# Shaping a minibinder for a SmpA/OmlA lipoprotein

The target is a lipoprotein SmpA/OmlA domain-containing protein from Neisseriaceae.

Target sequence: MPSPISIGRTALLAGLVCHTAGCASLDTRMKRFVGKPIDAVIKSYGVEPTEGRVKSGNNRYAYLWRYTYYSYGGREYEGSSQNGPIITNYYSDVCYSQNQDRIFYTDNQGIIVDYYWQNSNKWRVNCRTHRIGRYFRRFL

Starting binder: DIYKLASRFPEEQELLKGLIKAYEKGVFPNDPELKDPKFKQDVISFIDGLIVKAEKFSDMEELLDILKQSRKQVANN

Co-folded model of the target and the binder:
């Protein structure tokens, strides 16, 4: 998973993968905040930034909102075993996690002067032990 | 009914049903697991992802209300 220290550096050096047509819409929506105070983003998103007011340069601060998506990718055949006449087929559920980072950059007065977003690659997570999955399954 | 609406999200259906049940049981305002700041943020992010998906449908008002109220309760925990 990306770390907090990568906000300023990752924006320029990481490869970017846009997985959906929604990425163009996200870019437009973030661009509309340029020139507005950072509080406009907080009000619009309804949540404080995941990491906020990280100094990213002279008279420049970064505010990160990190969305962590969790999705079920279906079942994959993993193999079979045979004990006499009994054949057992094994399947694993496949789950993925993915981050979408949205970063706004402000001046010292909190006015947005730039923005950046990126999607991480998806990574496979264990459907049974992933904390989000475990948490919500408890209520079933 | 609301659980039938969850079937429109096949990748998230199981966890969405769990979310709906947690909401109905009043879990979120006082759940001590949500005091962990990192986990709270992860749960909020998961809910926000569901809201984005649900907003693409014109007939999801009830589900969106549940998602938005759940988000508020988690954030205020």
């Amino acid at each position: 998973m990306p770390s907090p220290i990568s906000i300023g550096r990752t924006a320029l050096l990481a490869g970017l993968v846009c997985h959906t047509a929604g990425c163009a819409s996200l870019d437009t929506r973030m661009k509309r905040f340029v020139g507005k105070p950072i509080d406009a983003v907080i009000k619009s998103y309804g949540v404080e930034p995941t990491e906020g007011r990280v100094k990213s340069g002279n008279n420049r601060y970064a505010y990160l909102w990190r969305y962590t998506y969790y999705s079920y990718g279906g079942r994959e055949y993993e193999g079979s075993s045979q004990n006499g006449p009994i054949i057992t087929n094994y399947y694993s559920d496949v789950c993925y996690s993915q981050n979408q980072d949205r970063i706004f950059y402000t001046d010292n007065q909190g006015i947005i002067v730039d923005y950046y977003w990126q999607n991480s690659n998806k990574w496979r997570v264990n459907c049974r032990t992933h904390r989000i999955g475990r948490y919500f399954r408890r209520f079933l | 009914d609301i659980y039938k609406l969850a079937s429109r999200f096949p990748e998230e259906q199981e966890l969405l049903k769990g979310l709906i049940k947690a909401y109905e049981k009043g879990v979120f305002p006082n759940d001590p697991e949500l005091k962990d700041p990192k986990f709270k943020q992860d749960v909020i992010s998961f809910i926000d992802g569901l809201i984005v998906k649900a907003e693409k449908f014109s007939d999801m008002e009830e589900l969106l209300d549940i998602l938005k109220q759940s988000r508020k309760q988690v954030a205020n925990n």

Every structure and effect described here is a model's prediction, plausible but unconfirmed by experiment.

## Along the target's C-terminal helix

What happens with K21L, F39S and F46S, when the binder's K21 rests on target F139 and L140, F39 on target R131, I132 and Y135, and F46 on target Y70, I132 and F136? Computed binding goes down sharply, and no reliable pose emerges. Serines probably cannot cover the hydrophobic surface that the two rings did, though no change is tested alone.

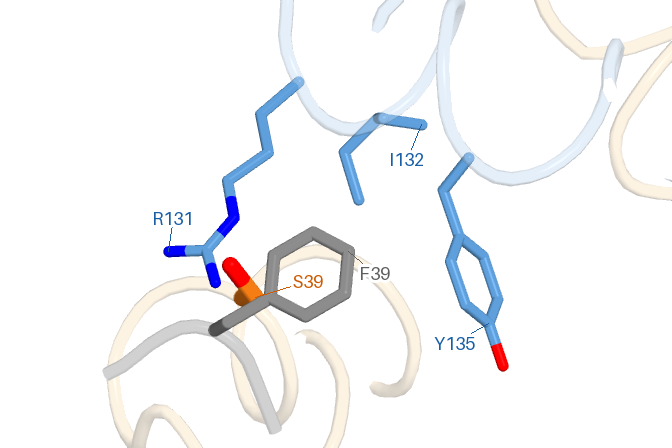
F39S beside target R131, I132 and Y135, with the old side chain gray, the new one orange and target residues blue. Here and below, any dashes link polar atoms that lie close in one sampled model; the text goes by what most predictions agree on, which may be fewer bonds.

How do K17H, D36P and D48H fare, where D36 forms a salt bridge with target R131, and K17 and D48 graze target L140 and Y67, respectively? They are predicted to be strongly deleterious. The binder cannot be placed with confidence, perhaps because proline removes the bridge and constrains a loop.

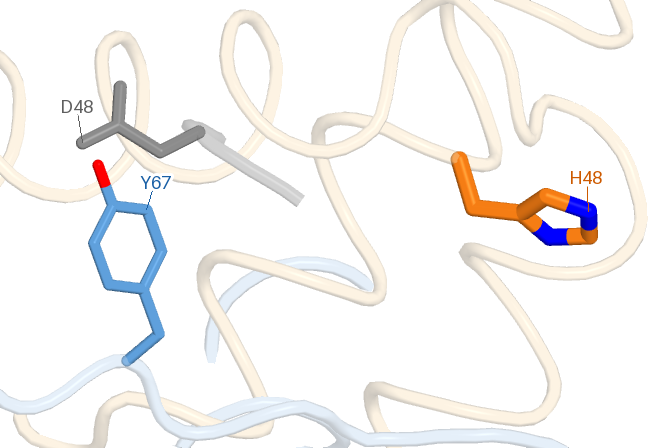
D48H near target Y67.

## Around the target's V47 loop

What about K17N and K25Q, replacing lysines that only brush target L140 and F139? The pair is predicted to boost binding, and this mutant becomes the current lead. The pose shifts: binder N17 and Y3 meet target V47 and binder K4 meets target E48, while binder E14 leaves target R137 and L140. The new contacts may outweigh those lost.

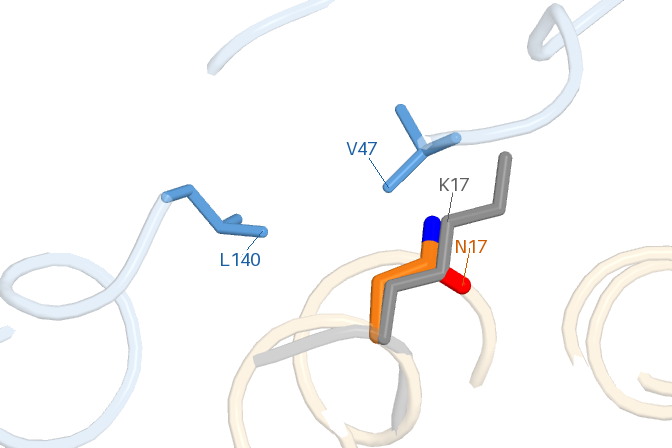
K17N with target V47 and L140.

Binder F28 lies against target Y135 and F136, E33 pairs with target R131 and R138, and F39 covers target R131, I132 and Y135, so what do F28Y, E33W and F39Q do? Together they are computed to be unfavorable. W33 retains contact with target Y135, but Y28 and Q39 only skim the target. Lost salt bridges and looser packing are both plausible causes.

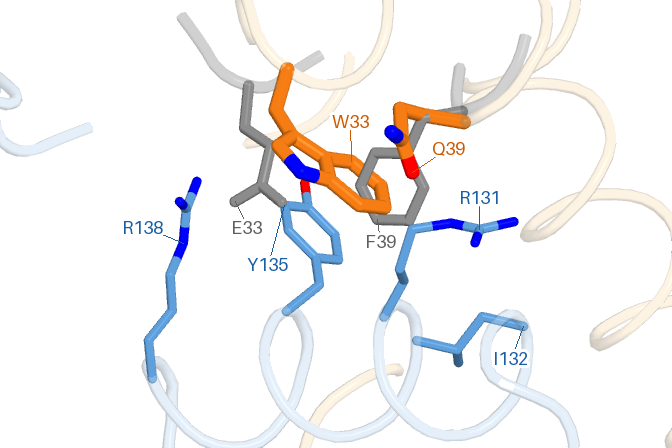
E33W and F39Q with target R131, I132, Y135 and R138.

What follows from Y3R, E33D and D42A, given that Y3 touches target V47, E33 bridges target R131 and R138, and D42 bridges target R128? This mutant is expected to be a weaker binder. In a shifted pose, R3 has no stable partner, D33 keeps only its bridge to target R138, and A42 grazes target I132. The combined losses probably explain the decline.

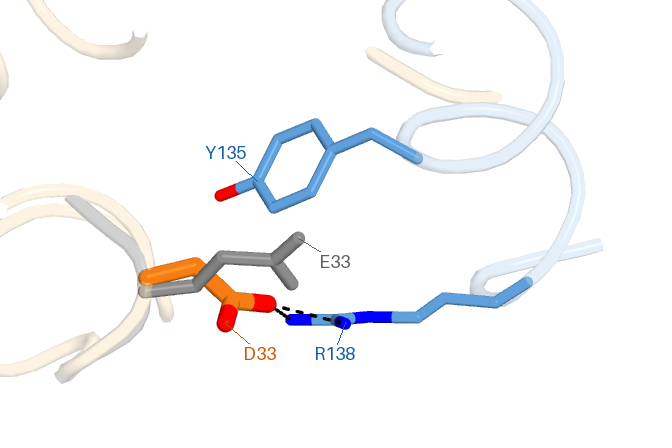
E33D with target Y135 and R138.

Does amide length matter in Q13N and N17Q, where Q13 hydrogen-bonds to the backbone of target P49 and N17 sits on target V47? The swap is predicted to diminish binding. N13 has no lasting contact and Q17 just reaches target L140, suggesting that the original lengths suit the current lead's hold on this loop.

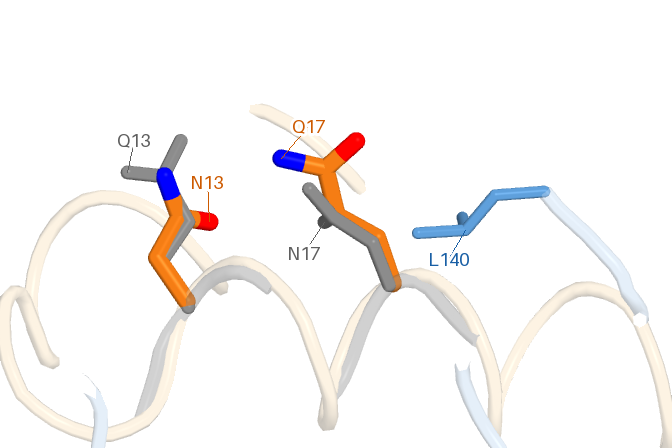
N17Q and Q13N, with target L140.

## The margins of the interface

Can K56E and D65K matter when neither old residue steadily touches the target? Computed binding goes down. E56 brushes target A21 and A24, K65 stays free, and the pose shifts, separating binder Y3 and K4 from target V47 and E48. These contacts do not reveal which change is responsible.

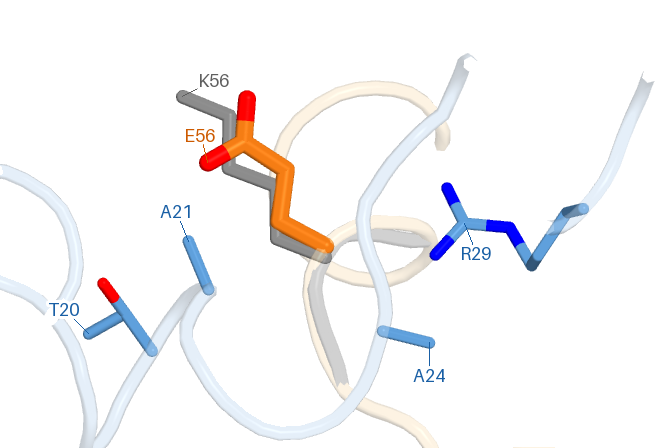
K56E with target T20, A21, A24 and R29.

And K38E, S45H and K68R, at positions that also lack stable contacts in the current lead? They are predicted to be about neutral and are not kept. E38 only grazes target R128 while H45 and R68 remain unengaged, which probably leaves the interface much as it was.

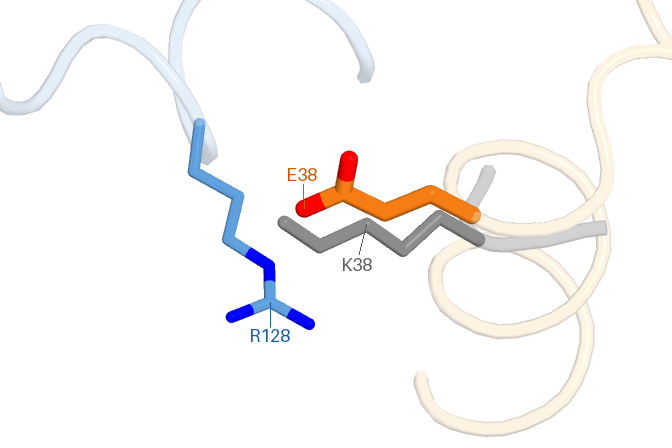
K38E near target R128.

## The aromatic patch and its neighboring loop

What do the bulkier L19F, L34W and D42W bring, where the leucines touch target F136 and Y135 and D42 pairs with target R128? The result is computed to be highly unfavorable, with no dependable pose. Crowding along the target helix is a possible reason, but it cannot be assigned to one ring.

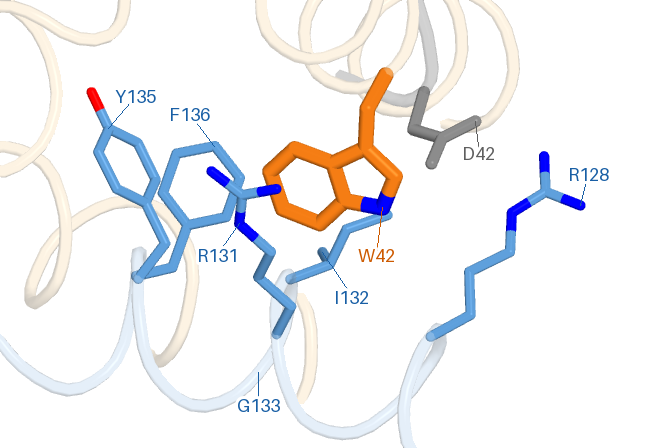
D42W with target R128, R131, I132, G133, Y135 and F136.

Binder K21 and A22 both contact target F139, and K21 hydrogen-bonds to the backbone of target G46, so how do K21Y and A22V compare? This mutant is expected to be a much weaker binder. Both new residues still touch target F139, but the hydrogen bond is gone and the pose moves. Added bulk may prevent the binder's helix from seating as before.

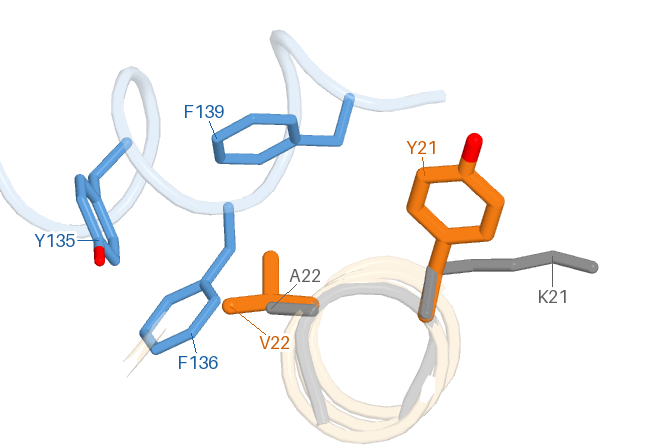
K21Y and A22V with target Y135, F136 and F139.

What comes of A6L, Q13N and L19A, when A6 has no steady partner, Q13 bonds to the backbone of target P49 and L19 rests on target F136? Computed binding goes down steeply. The pose shifts, with L6 and N13 unengaged. A19 still meets target F136, but its methyl group probably covers the ring poorly, compounding the lost hydrogen bond.

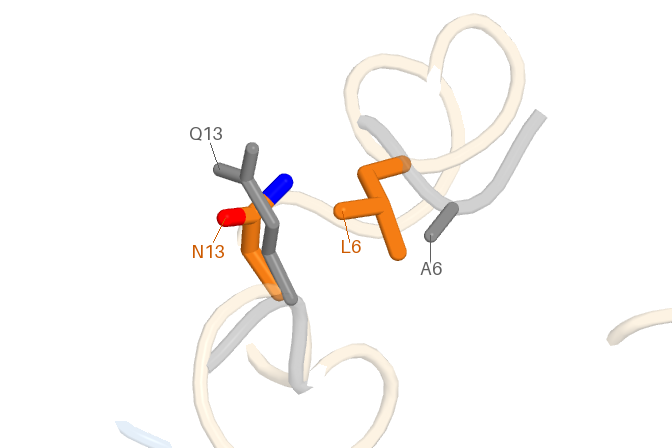
Q13N and A6L, with no target residue near enough to draw.

How about D1W, K21Y and F39Y, where D1 lies near the like-charged target E48, K21 contacts target G46 and F139, and F39 lies on target R131, I132 and Y135? The set is predicted to be severely deleterious, and the model finds no convincing pose. A hydroxyl may fit poorly at binder position 39, though K21Y also appears in an earlier steep decline.

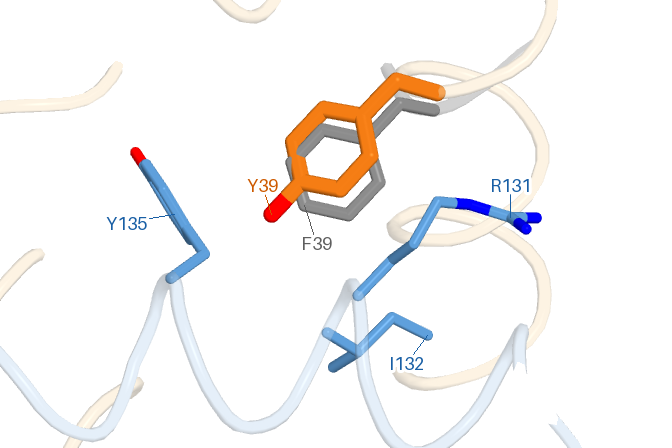
F39Y with target R131, I132 and Y135.

What if K4E replaces a lysine salt-bridged to target E48, while N17K and Q25K restore lysines at positions touching target V47 and brushing target F139? These changes are predicted to diminish binding. The pose shifts, E4 and K25 have no stable contacts, and K17 skims target L140. Repulsion from target E48 may add to the cost of undoing the earlier gain.

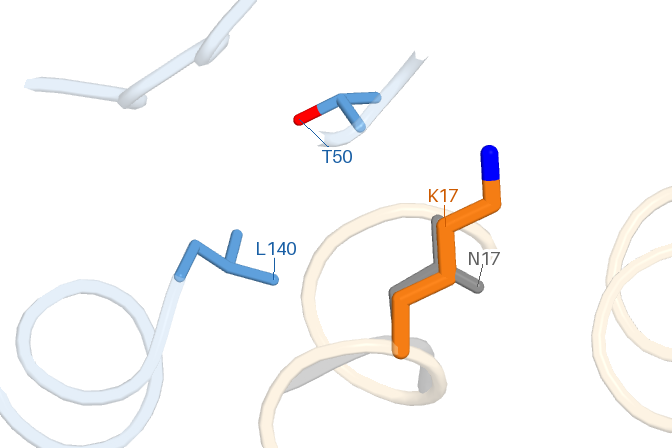
N17K with target T50 and L140.

## Near the target's G22 to R29 stretch

What happens when K56E and K68R return alongside P37E, all at positions without steady target contacts? Computed binding goes up, making this the current lead. In a shifted pose, E56 touches target G22 and makes a backbone hydrogen bond with target S25, while R68 approaches the like-charged target R29. Binder E14 regains its bridge to target R137 as binder Y3 and K4 lose their loop packing. The new anchor may help, but K56E also appears in a weaker mutant, so its value seems to depend on the accompanying changes.

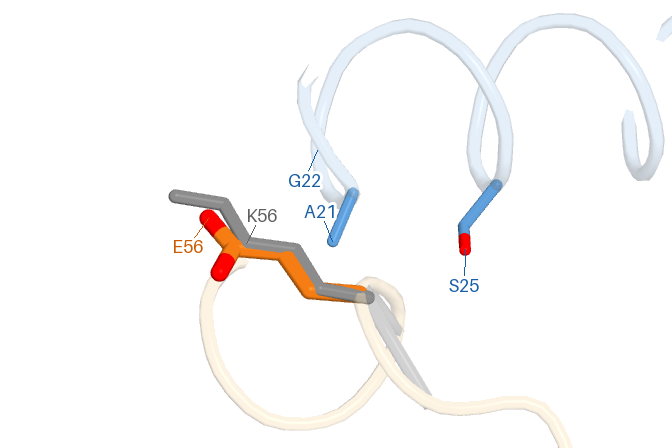
K56E with target A21, G22 and S25.

Binder S58 grazes target R29 and binder R68 sits near that same positive charge, so what do S58W and R68N do? They are computed to be unfavorable. W58 spreads over target G22, C23, A24, T28, R29 and R32 and adds hydrogen bonds, while N68 brushes target S44 and Y45. Binder E56 trades target G22 and S25 for A24. The richer contacts do not readily explain the decline.

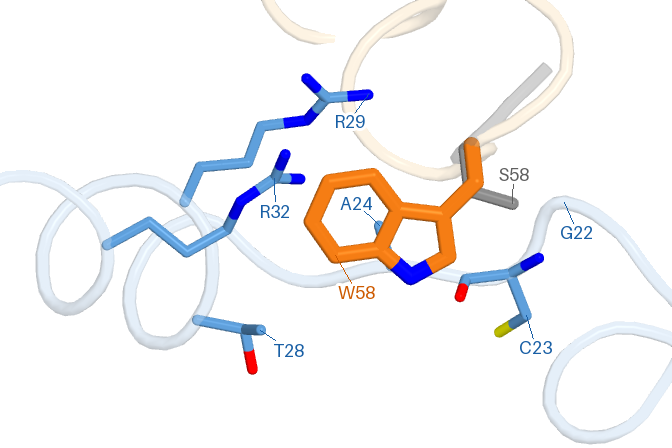
S58W with target G22, C23, A24, T28, R29 and R32.

## The core around target F136

How do L15F and L19Q fare, replacing one leucine against target G133 and R137 and another against target F136? They are predicted to diminish binding greatly. The binder adopts a different pose, with F15 just reaching target L16 and Q19 target C23. A larger ring and a polar amide probably spoil the fit of this nonpolar face.

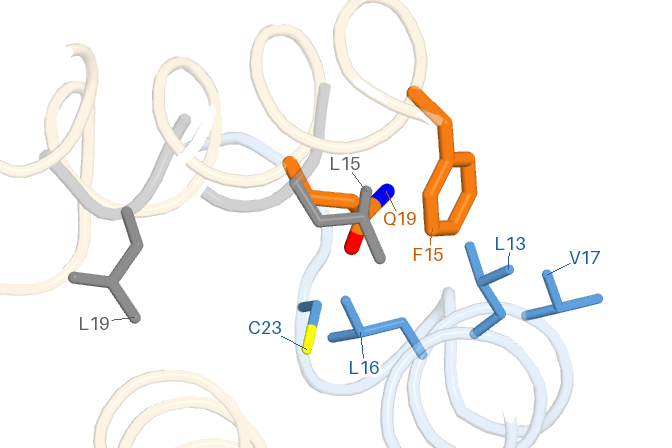
L15F and L19Q with target L13, L16, V17 and C23.

What of S7D, D42Y and V43L, where S7 has no stable contact, D42 lies against target R128 in a salt bridge, and V43 touches target F136? The combination is predicted to be beneficial and is carried forward. Y42 rests on target R128, L43 reaches both target Y135 and F136, and D7 stays free. Binder S45 also gains a hydrogen bond to target R128. Fuller packing may repay the lost salt bridge, though no single change can take the credit.

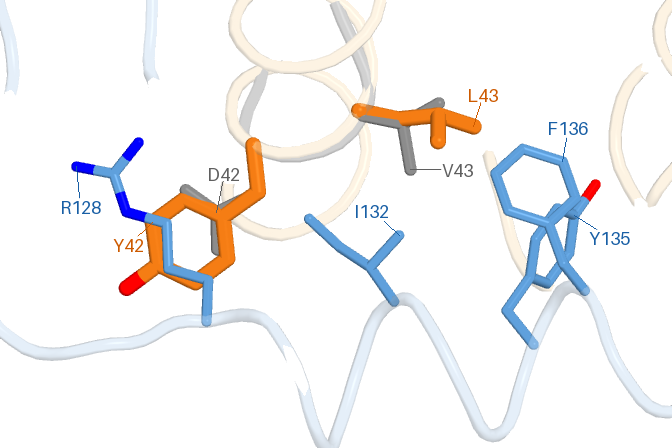
D42Y and V43L with target R128, I132, Y135 and F136.

## The whole interface

That mutant is the best overall and is expected to be a much stronger binder than the starting design. It carries S7D, K17N, K25Q, P37E, D42Y, V43L, K56E and K68R, and its interface is modelled with confidence.

Final binder: DIYKLADRFPEEQELLNGLIKAYEQGVFPNDPELKDEKFKQYLISFIDGLIVKAEEFSDMEELLDILRQSRKQVANN

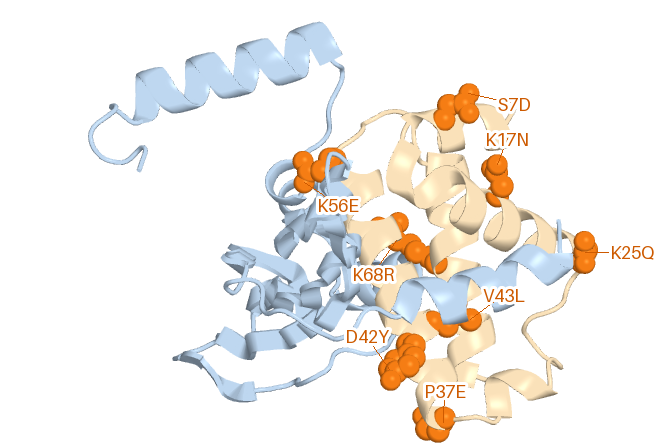
The final complex, with the target pale blue, the binder pale orange and side chains that differ from the start as orange spheres.

The predictions favor a closely fitted hydrophobic face against the target's C-terminal helix. Binder F28, F39 and F46 supply rings around target I132, Y135 and F136, supported by leucines at binder positions 15, 19 and 43. Binder K21, A22 and V27 meet target F139, and binder Y42 lies on target R128.

Around this core, they favor acidic side chains facing arginines: binder E14 with target R137, binder D31 and E33 with target R138, binder E55 with target R102, and binder E61 with target R29. Binder D48 and V52 extend the interface onto target Y69.

The predictions disfavor mutants that put polar groups at binder positions 19, 39 or 46, resize L19, add bulk at positions 21 and 22, or replace E33. Because changes always come in groups, these are tendencies, and extra contacts alone do not guarantee better computed binding.